# Design review: a two-helix minibinder on ectoine synthase

The target is ectoine synthase from Bacillaceae, the enzyme that completes synthesis of the protective solute ectoine. Each sequence is numbered from its first residue.

Target: MEVQIKRLDQDGHDFDIGEGCRAQALVWPGMGSIYRSMNYLEVSESNKTREFIHNDSEATYFIAQGTGKVIDVDSGEMFEVKKGKMILLDSGTRYVFEANGGEKLICIGGPCPPDSALYKKNKLSNKGE

Starting binder: SFKLDDPFTPEELEEMYDEIMEVYEEMLKKAKESGSEEAFKKAEGMFDNMMAALAFIEDLNNQ

Backbone model:
Amino acid sequence: MEVQIKRLDQDGHDFDIGEGCRAQALVWPGMGSIYRSMNYLEVSESNKTREFIHNDSEATYFIAQGTGKVIDVDSGEMFEVKKGKMILLDSGTRYVFEANGGEKLICIGGPCPPDSALYKKNKLSNKGE
Amino acid sequence: SFKLDDPFTPEELEEMYDEIMEVYEEMLKKAKESGSEEAFKKAEGMFDNMMAALAFIEDLNNQ
Repeated sequence: MEVQIKRLDQDGHDFDIGEGCRAQALVWPGMGSIYRSMNYLEVSESNKTREFIHNDSEATYFIAQGTGKVIDVDSGEMFEVKKGKMILLDSGTRYVFEANGGEKLICIGGPCPPDSALYKKNKLSNKGE
Repeated sequence: SFKLDDPFTPEELEEMYDEIMEVYEEMLKKAKESGSEEAFKKAEGMFDNMMAALAFIEDLNNQ
């Protein structure tokens, strides 16, 4: 992989993280990354992402803006997050980001190594119709 | 052209860096106690990822 410069809203790869949300991958397998990922996640106020899970990666996210929660889906535990907070997600943790009212929530980070499933189009598997 | 609505102050960025260092130092301590080369590699990878995320936030902060 050669030197690459990636800028938000110019060189990002859009991917789906749920209704009321937008996301861009700046460092991901599609541009040749093997060991790192860097995602920009934006959750509109009072919305939440789809569920994420990374079975072979550990993920770190920072909150760049807003307030909200990270939710461990399996346990139901909720953790308040705000601007500047670091969130650590162990492999196998199923989680969601949720924005509080009044401001969008921006999360910066991703699984390491990258999780290619994160970038797949969201559709049901056809079982040989 | 993207800009954060509530940019980070230098103090807030320093606090984020301190938190990264606390997490990294704890991971290194556990790796030393285990003696596992894999644990050291995981600590280094996690540190690199946390620092890359901080650097990206700093870039957004200065847009």

Every structure here is a computed model, and every verdict on binding was inferred from such models, with nothing measured.

The starting design is a 63-residue minibinder: a leading loop followed by two helices. In the model, the loop ran along the target's A64, Q65, K83 and G84. The binder's D5 hydrogen-bonded to Q65, while D6 and E12 formed salt bridges with K83. Helix 1 placed M16 and I20 on the target's F62, and E19 and V23 on M86. Helix 2 covered a greasy strand surface, with A53, F56 and I57 reaching M38, F62 and I108, and N49 hydrogen-bonding to the backbone of G110.

## P7K, A52D and A53H

This mutant changed one loop residue and two neighbors on helix 2. P7 made a backbone hydrogen bond to the target's K83. A52 scarcely reached M38, and A53 packed against M38 and F62.

Should P7K, A52D and A53H be made together, recognition of the target is predicted to improve. The mutant became the best design so far. K7 kept the backbone bond, D52 formed a salt bridge with R36, and H53 hydrogen-bonded to the backbone of S37 while still covering M38 and F62. M50 lost its contacts with F62 and M86, so not every change was a gain. The likely benefit at 52 is an acid facing a basic arginine, though the three mutations were not separated.

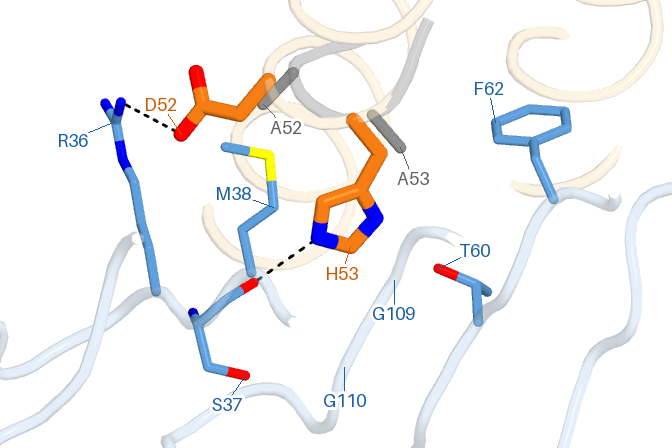
A53H and A52D near target residues R36, S37, M38 and F62, with the old side chains gray, the new ones orange and the target's residues blue. Throughout, dashed lines are the polar contacts of just the one model drawn; a bond that most other predictions lack is treated as absent in the text.

## L4K, F8L and I57H

Two loop residues and one on helix 2 changed. L4 packed on the target's A64, F8 on A64, K83 and G84, and I57 on F62 and I108.

The predicted binding outlook for L4K, F8L and I57H is strongly negative, so the best design so far stayed in place. The model could not place this mutant reliably, leaving no new contacts to read. One plausible reason is that L4K and I57H put polar side chains where greasy ones had met a nonpolar surface.

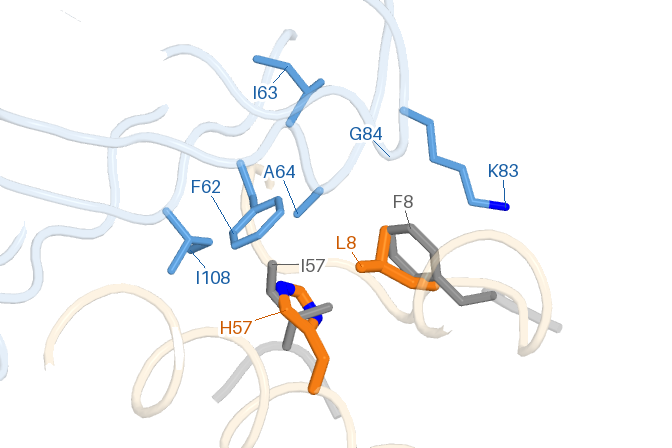
F8L and I57H, laid onto the earlier design's pose, near target residues F62, A64, K83, G84 and I108.

## M27R and G45D

M27, on helix 1, only grazed the target's E58. G45, on helix 2, had only marginal contact with C112.

When M27R and G45D are applied, contact with the target should strengthen, according to the prediction. This mutant became the best design so far. R27 formed a salt bridge with E58, and D45 packed on Y35. Elsewhere, K41 also reached Y35, and D48 reached R36. Opposite charges at R27 and E58 probably helped, but G45D arrived at the same time and may share the effect.

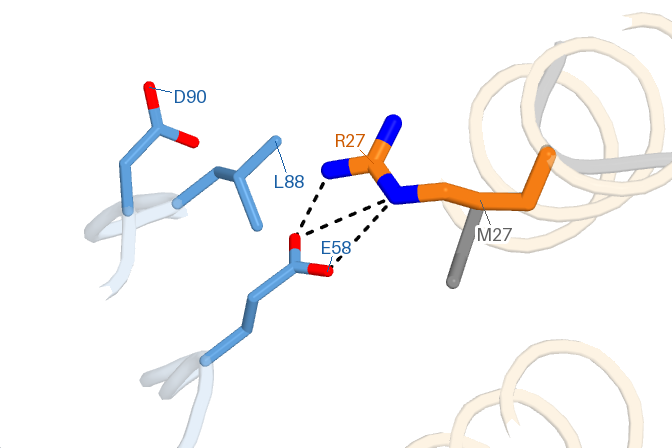
M27R near target residues E58, L88 and D90.

## M16Y, R27F and H53N

M16 sat on the target's F62 and G84. R27 held its salt bridge with E58, and H53 hydrogen-bonded to the backbone of S37 while covering M38, F62 and G109.

Provided M16Y, R27F and H53N are present, the binder's hold on the target is predicted to loosen greatly. The mutant was dropped. Y16 gained hydrogen bonds to the backbone of I63 and G84, and N53 kept the S37 bond. F27 gave up the salt bridge but touched E58 and L88. These contacts do not explain so large a loss.

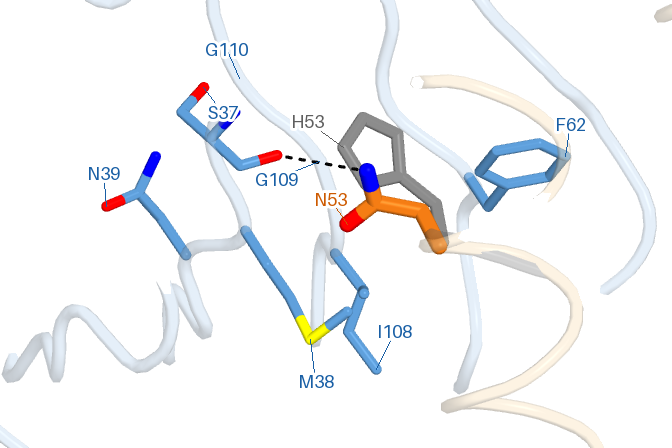
H53N near target residues S37, M38, F62, I108 and G109.

## D5E, D48G and D52L

D5 hydrogen-bonded to the target's Q65 through both its backbone and its side chain, with the like-charged E103 close by. On helix 2, D48 and D52 each formed a salt bridge with R36.

Affinity after D5E, D48G and D52L is predicted to stand level with that of the best design so far, which was retained. E5 kept both kinds of bond to Q65. G48 hardly met R36, while L52 traded its charge pair for packing on V27, R36 and M38. Glutamate probably works at 5 because it keeps aspartate's charge and polarity.

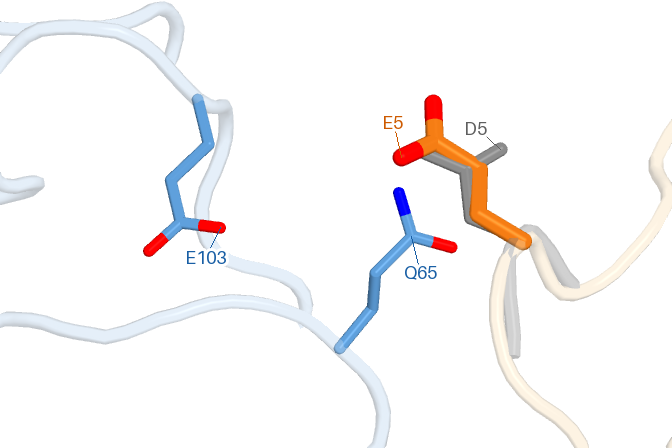
D5E near target residues Q65 and E103.

## M16L and N49H

M16 packed on the target's F62 and G84. N49 hydrogen-bonded to the backbone of S37 and G110 and touched R36 and C112.

Should M16L and N49H be made, recognition of the target is predicted to deteriorate, and the mutant was not carried forward. H49 kept its backbone partners and added a hydrogen bond to T60, yet L16 lost F62, and I57 lost I108. Leucine is shorter than methionine, which may explain the missing F62 contact and part of the decline.

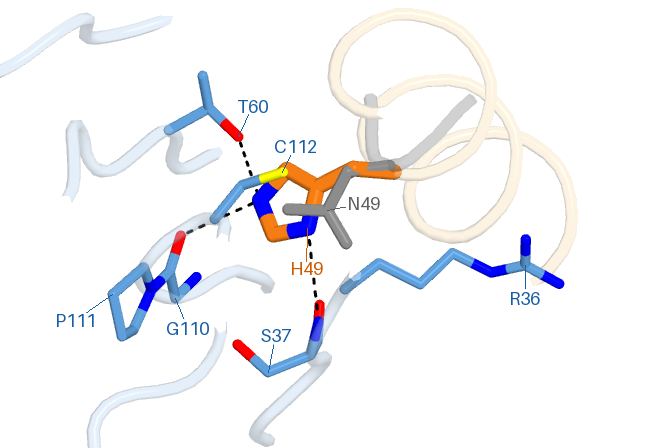
N49H near target residues R36, S37, T60, G110 and C112.

## F8A, E12Q and K41L

F8 packed on the target's A64 and K83. E12 formed a salt bridge with K83, and K41 lay against Y35.

The predicted binding outlook for F8A, E12Q and K41L is strongly negative, and the best design so far was kept. No trustworthy placement emerged, so the new contacts are unknown. Alanine is far smaller than phenylalanine and probably left the A64 and K83 surface poorly covered, though the other mutations may have contributed.

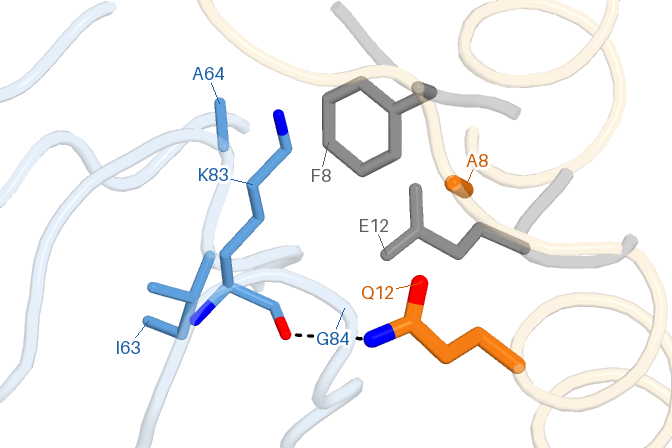
F8A and E12Q near target residues A64, K83 and G84.

## K41E and M46L

Both residues are on helix 2. K41 packed on the target's Y35, and M46 on E58.

When K41E and M46L are applied, contact with the target should persist essentially unchanged in strength, by prediction. The best design so far was not replaced. E41 had no lasting partner, while L46 still packed on E58. Leucine and methionine are both nonpolar and similar in bulk, which probably explains why 46 accepted the swap.

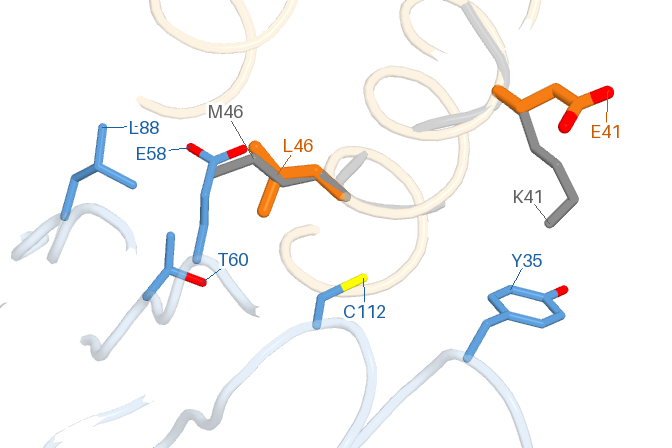
M46L and K41E near target residues Y35, E58, T60 and C112.

## D5R, M46R and D52Y

D5 bonded to the target's Q65 near E103, M46 packed on E58, and D52 formed a salt bridge with R36.

Provided D5R, M46R and D52Y are present, the binder's hold on the target is predicted to loosen severely, and the mutant was rejected. Its pose was too uncertain to yield contacts. Arginine near E103 or E58 might look attractive on charge alone, so the loss has no clear explanation here.

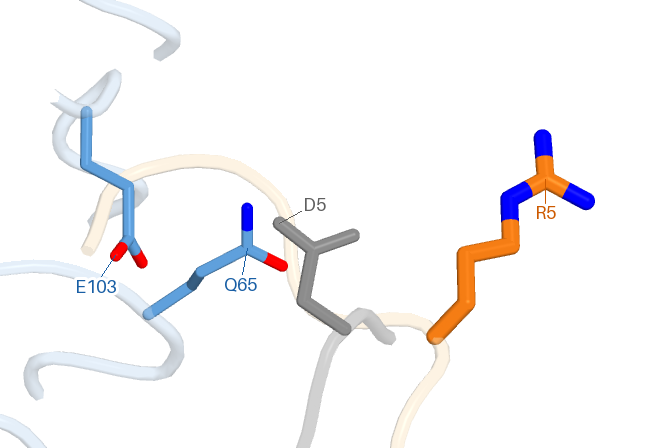
D5R, laid onto the earlier design's pose, near target residues Q65 and E103.

## D5L, D45T and L60H

D5 again supplied the hydrogen bonds to the target's Q65. D45 packed on Y35, and L60, late in helix 2, made only slight contact with L8.

Affinity after D5L, D45T and L60H is predicted to stand far below that of the best design so far, which remained unchanged. The model gave no dependable placement. Leucine's side chain cannot hydrogen-bond to Q65 as aspartate's did, a likely contributor that the other two mutations keep from being isolated.

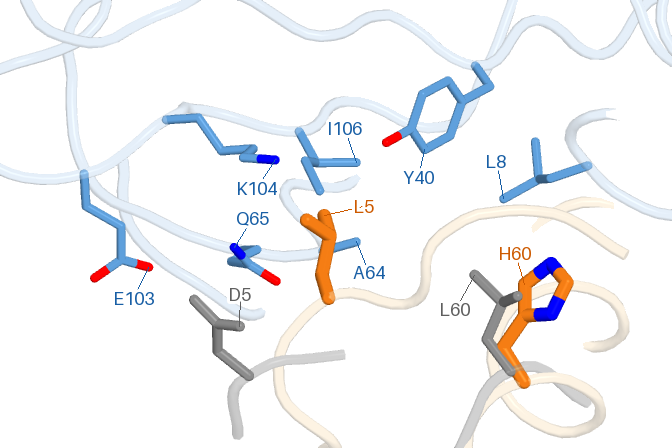
D5L and L60H, laid onto the earlier design's pose, near target residues L8, Q65 and E103.

## L4I and M16F

L4 packed on the target's A64, and M16 on F62 and G84.

Should L4I and M16F be made, recognition of the target is predicted to deteriorate, and neither mutation was kept. F16 retained F62 and G84 and added K85, but I4 only skimmed A64 and Q65. V23 lost M86, and K41 lost Y35. Phenylalanine's rigid ring may fit this spot less well than flexible methionine.

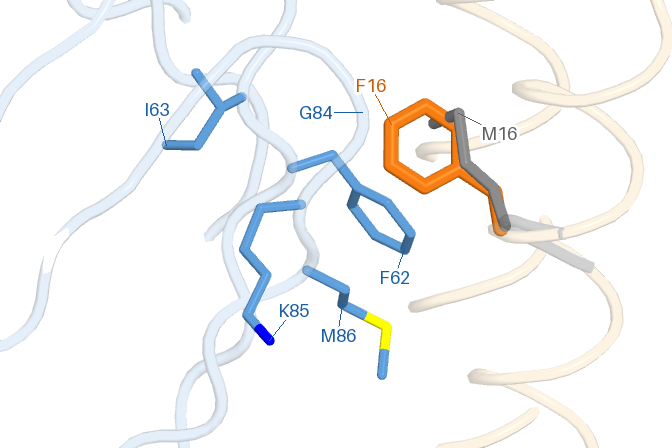
M16F near target residues F62, G84 and K85.

## D6S, M50R and H53P

D6 bonded through its backbone to the target's K83 and packed on it. M50 packed on T60, and H53 bonded to the backbone of S37 while covering M38, F62 and G109.

The predicted binding outlook for D6S, M50R and H53P is strongly negative, so the best design so far stood. The mutant could not be placed with confidence. Proline tends to disrupt helices, and H53P lies within helix 2, a probable source of trouble even before the other mutations are considered.

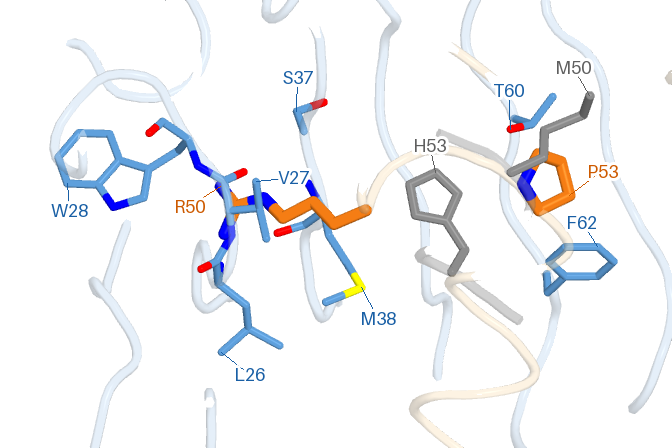
H53P and M50R, laid onto the earlier design's pose, near target residues S37, M38, T60 and F62.

## D6E, N49S and M50Y

D6 and M50 made the same contacts as before with the target's K83 and T60. N49 hydrogen-bonded to the backbone of S37 and G110.

When D6E, N49S and M50Y are applied, contact with the target should weaken greatly, according to the prediction. The mutant was set aside. E6 gained a salt bridge with K83, and Y50 a hydrogen bond to T60, but S49 lost both backbone partners. Serine's shorter side chain probably accounts for that loss, which may have outweighed the gains.

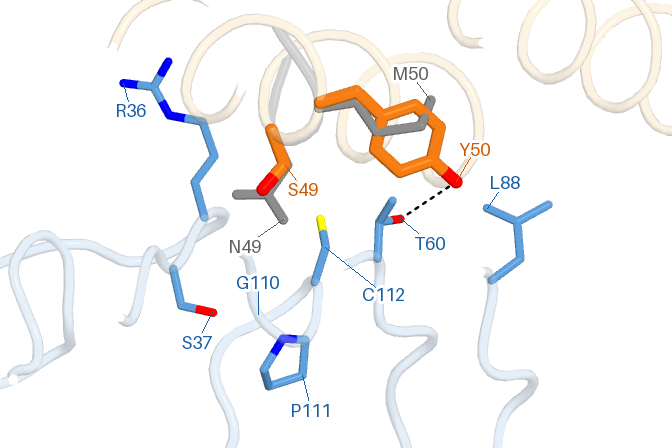
N49S and M50Y near target residues S37, T60, G110 and C112.

## E19Q, D52L and N62A

E19 hydrogen-bonded to the backbone of the target's M86 and packed on that residue. D52 held its salt bridge with R36, and N62 had no steady target contact.

Provided E19Q, D52L and N62A are present, the binder's hold on the target is predicted to tighten. This became the best design so far. Q19 bonded to the backbone of both G84 and M86, L52 covered V27, R36 and M38, and M50 regained M86. A62 still had no steady contact. Leucine's nonpolar side chain suits V27 and M38, a likely but unisolated part of the gain.

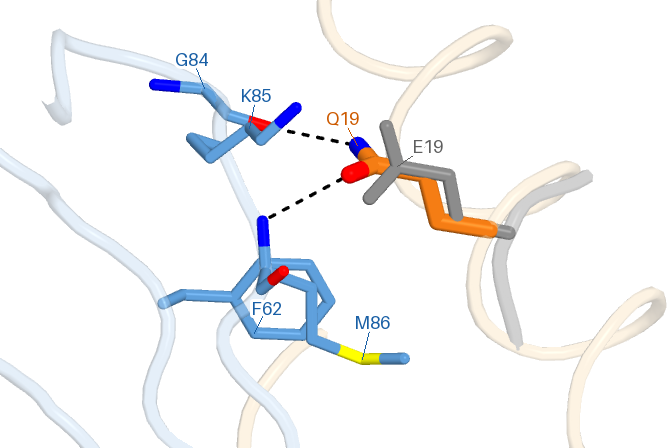
E19Q near target residues G84, K85 and M86.

## F8L and R27Y

F8 packed on the target's A64 and K83. R27 formed salt bridges with E58 and D90.

Affinity after F8L and R27Y is predicted to stand level with that of the best design so far, which was retained. L8 kept K83 but lost A64, and Y27 only brushed E58 and L88. K42 gained a hydrogen bond to the backbone of C112, while M46 reached C112 too. These additions may have offset the lost charge pairs.

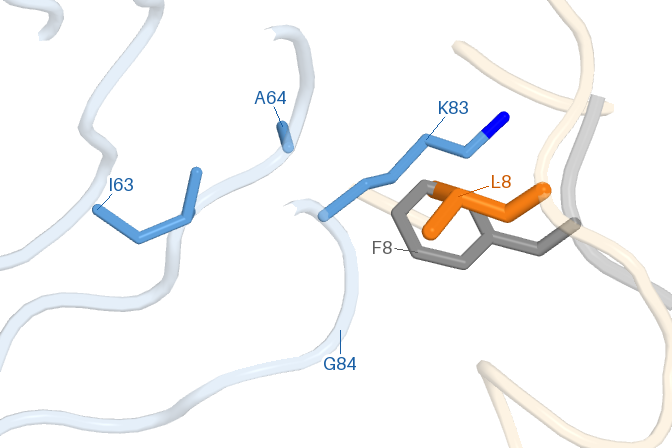
F8L near target residues A64, K83 and G84.

## F2L, E12W and M50V

F2 packed on the target's L8, Q24 and Y40. E12 formed its salt bridge with K83, and M50 covered T60 and M86.

Should F2L, E12W and M50V be made, recognition of the target is predicted to deteriorate sharply, and the mutant was discarded. No reliable pose was available. Tryptophan carries no charge to pair with K83, one probable cause among three mutations.

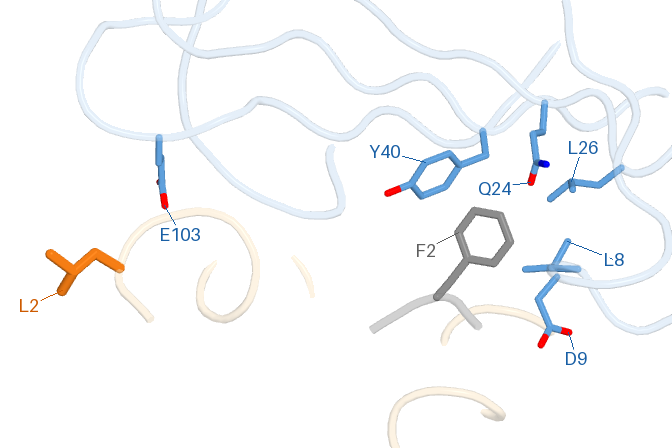
F2L, laid onto the earlier design's pose, near target residues L8, Q24 and Y40.

## D45L, N49L and L54I

D45 packed on the target's Y35, N49 bonded to the backbone of S37 and G110, and L54 made only faint contact with F62.

The predicted binding outlook for D45L, N49L and L54I is strongly negative, leaving the best design so far in place. The model did not settle on a credible placement. Leucine cannot replace asparagine's side-chain hydrogen bonds, a likely factor in the loss.

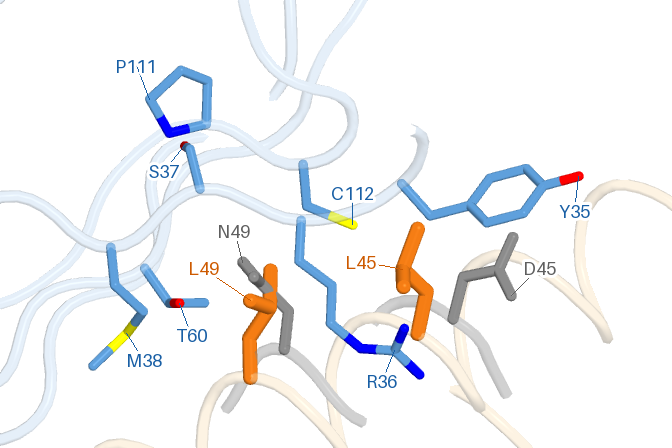
N49L and D45L near target residues Y35, R36, S37 and C112.

## The final design

The overall best is the mutant that introduced E19Q, D52L and N62A, on top of P7K, A53H, M27R and G45D. It is predicted to bind far better than the starting design, with a confidently modelled interface.

Final binder: SFKLDDKFTPEELEEMYDQIMEVYEERLKKAKESGSEEAFKKAEDMFDNMMLHLAFIEDLNAQ

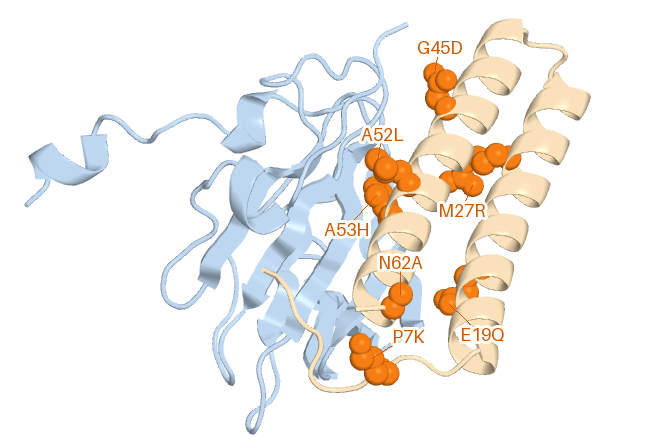
The whole final complex, with the target pale blue, the binder pale orange and the side chains that differ from the start shown as orange spheres.

## What this target wants from a binder

The predictions favor a polar, acidic loop beside a largely greasy helical face. At 5, keep an acid for the target's Q65: glutamate was tolerated, while arginine and leucine appeared only in much weaker mutants. At 12, an acid suits K83, and both uncharged replacements came in mutants that fared badly. F2 is best left aromatic, on limited evidence. At 8, bulk matters more than aromaticity: leucine was once tolerated, but alanine came with a large loss.

On helix 1, methionine is the safest choice at 16, since leucine, phenylalanine and tyrosine all accompanied losses. Glutamine is favored at 19, for the backbone of G84 and M86. Arginine at 27 is useful but not essential.

On helix 2, keep asparagine at 49 for the backbone of S37 and G110, and methionine at 50. Position 46 accepts methionine or leucine. Leucine at 52 and histidine at 53 suit the surface around M38, and I57 should stay nonpolar. Avoid proline within the helix, and avoid adding charge on attraction alone. Most mutations were tested in groups, so these are preferences to retest singly, not settled rules.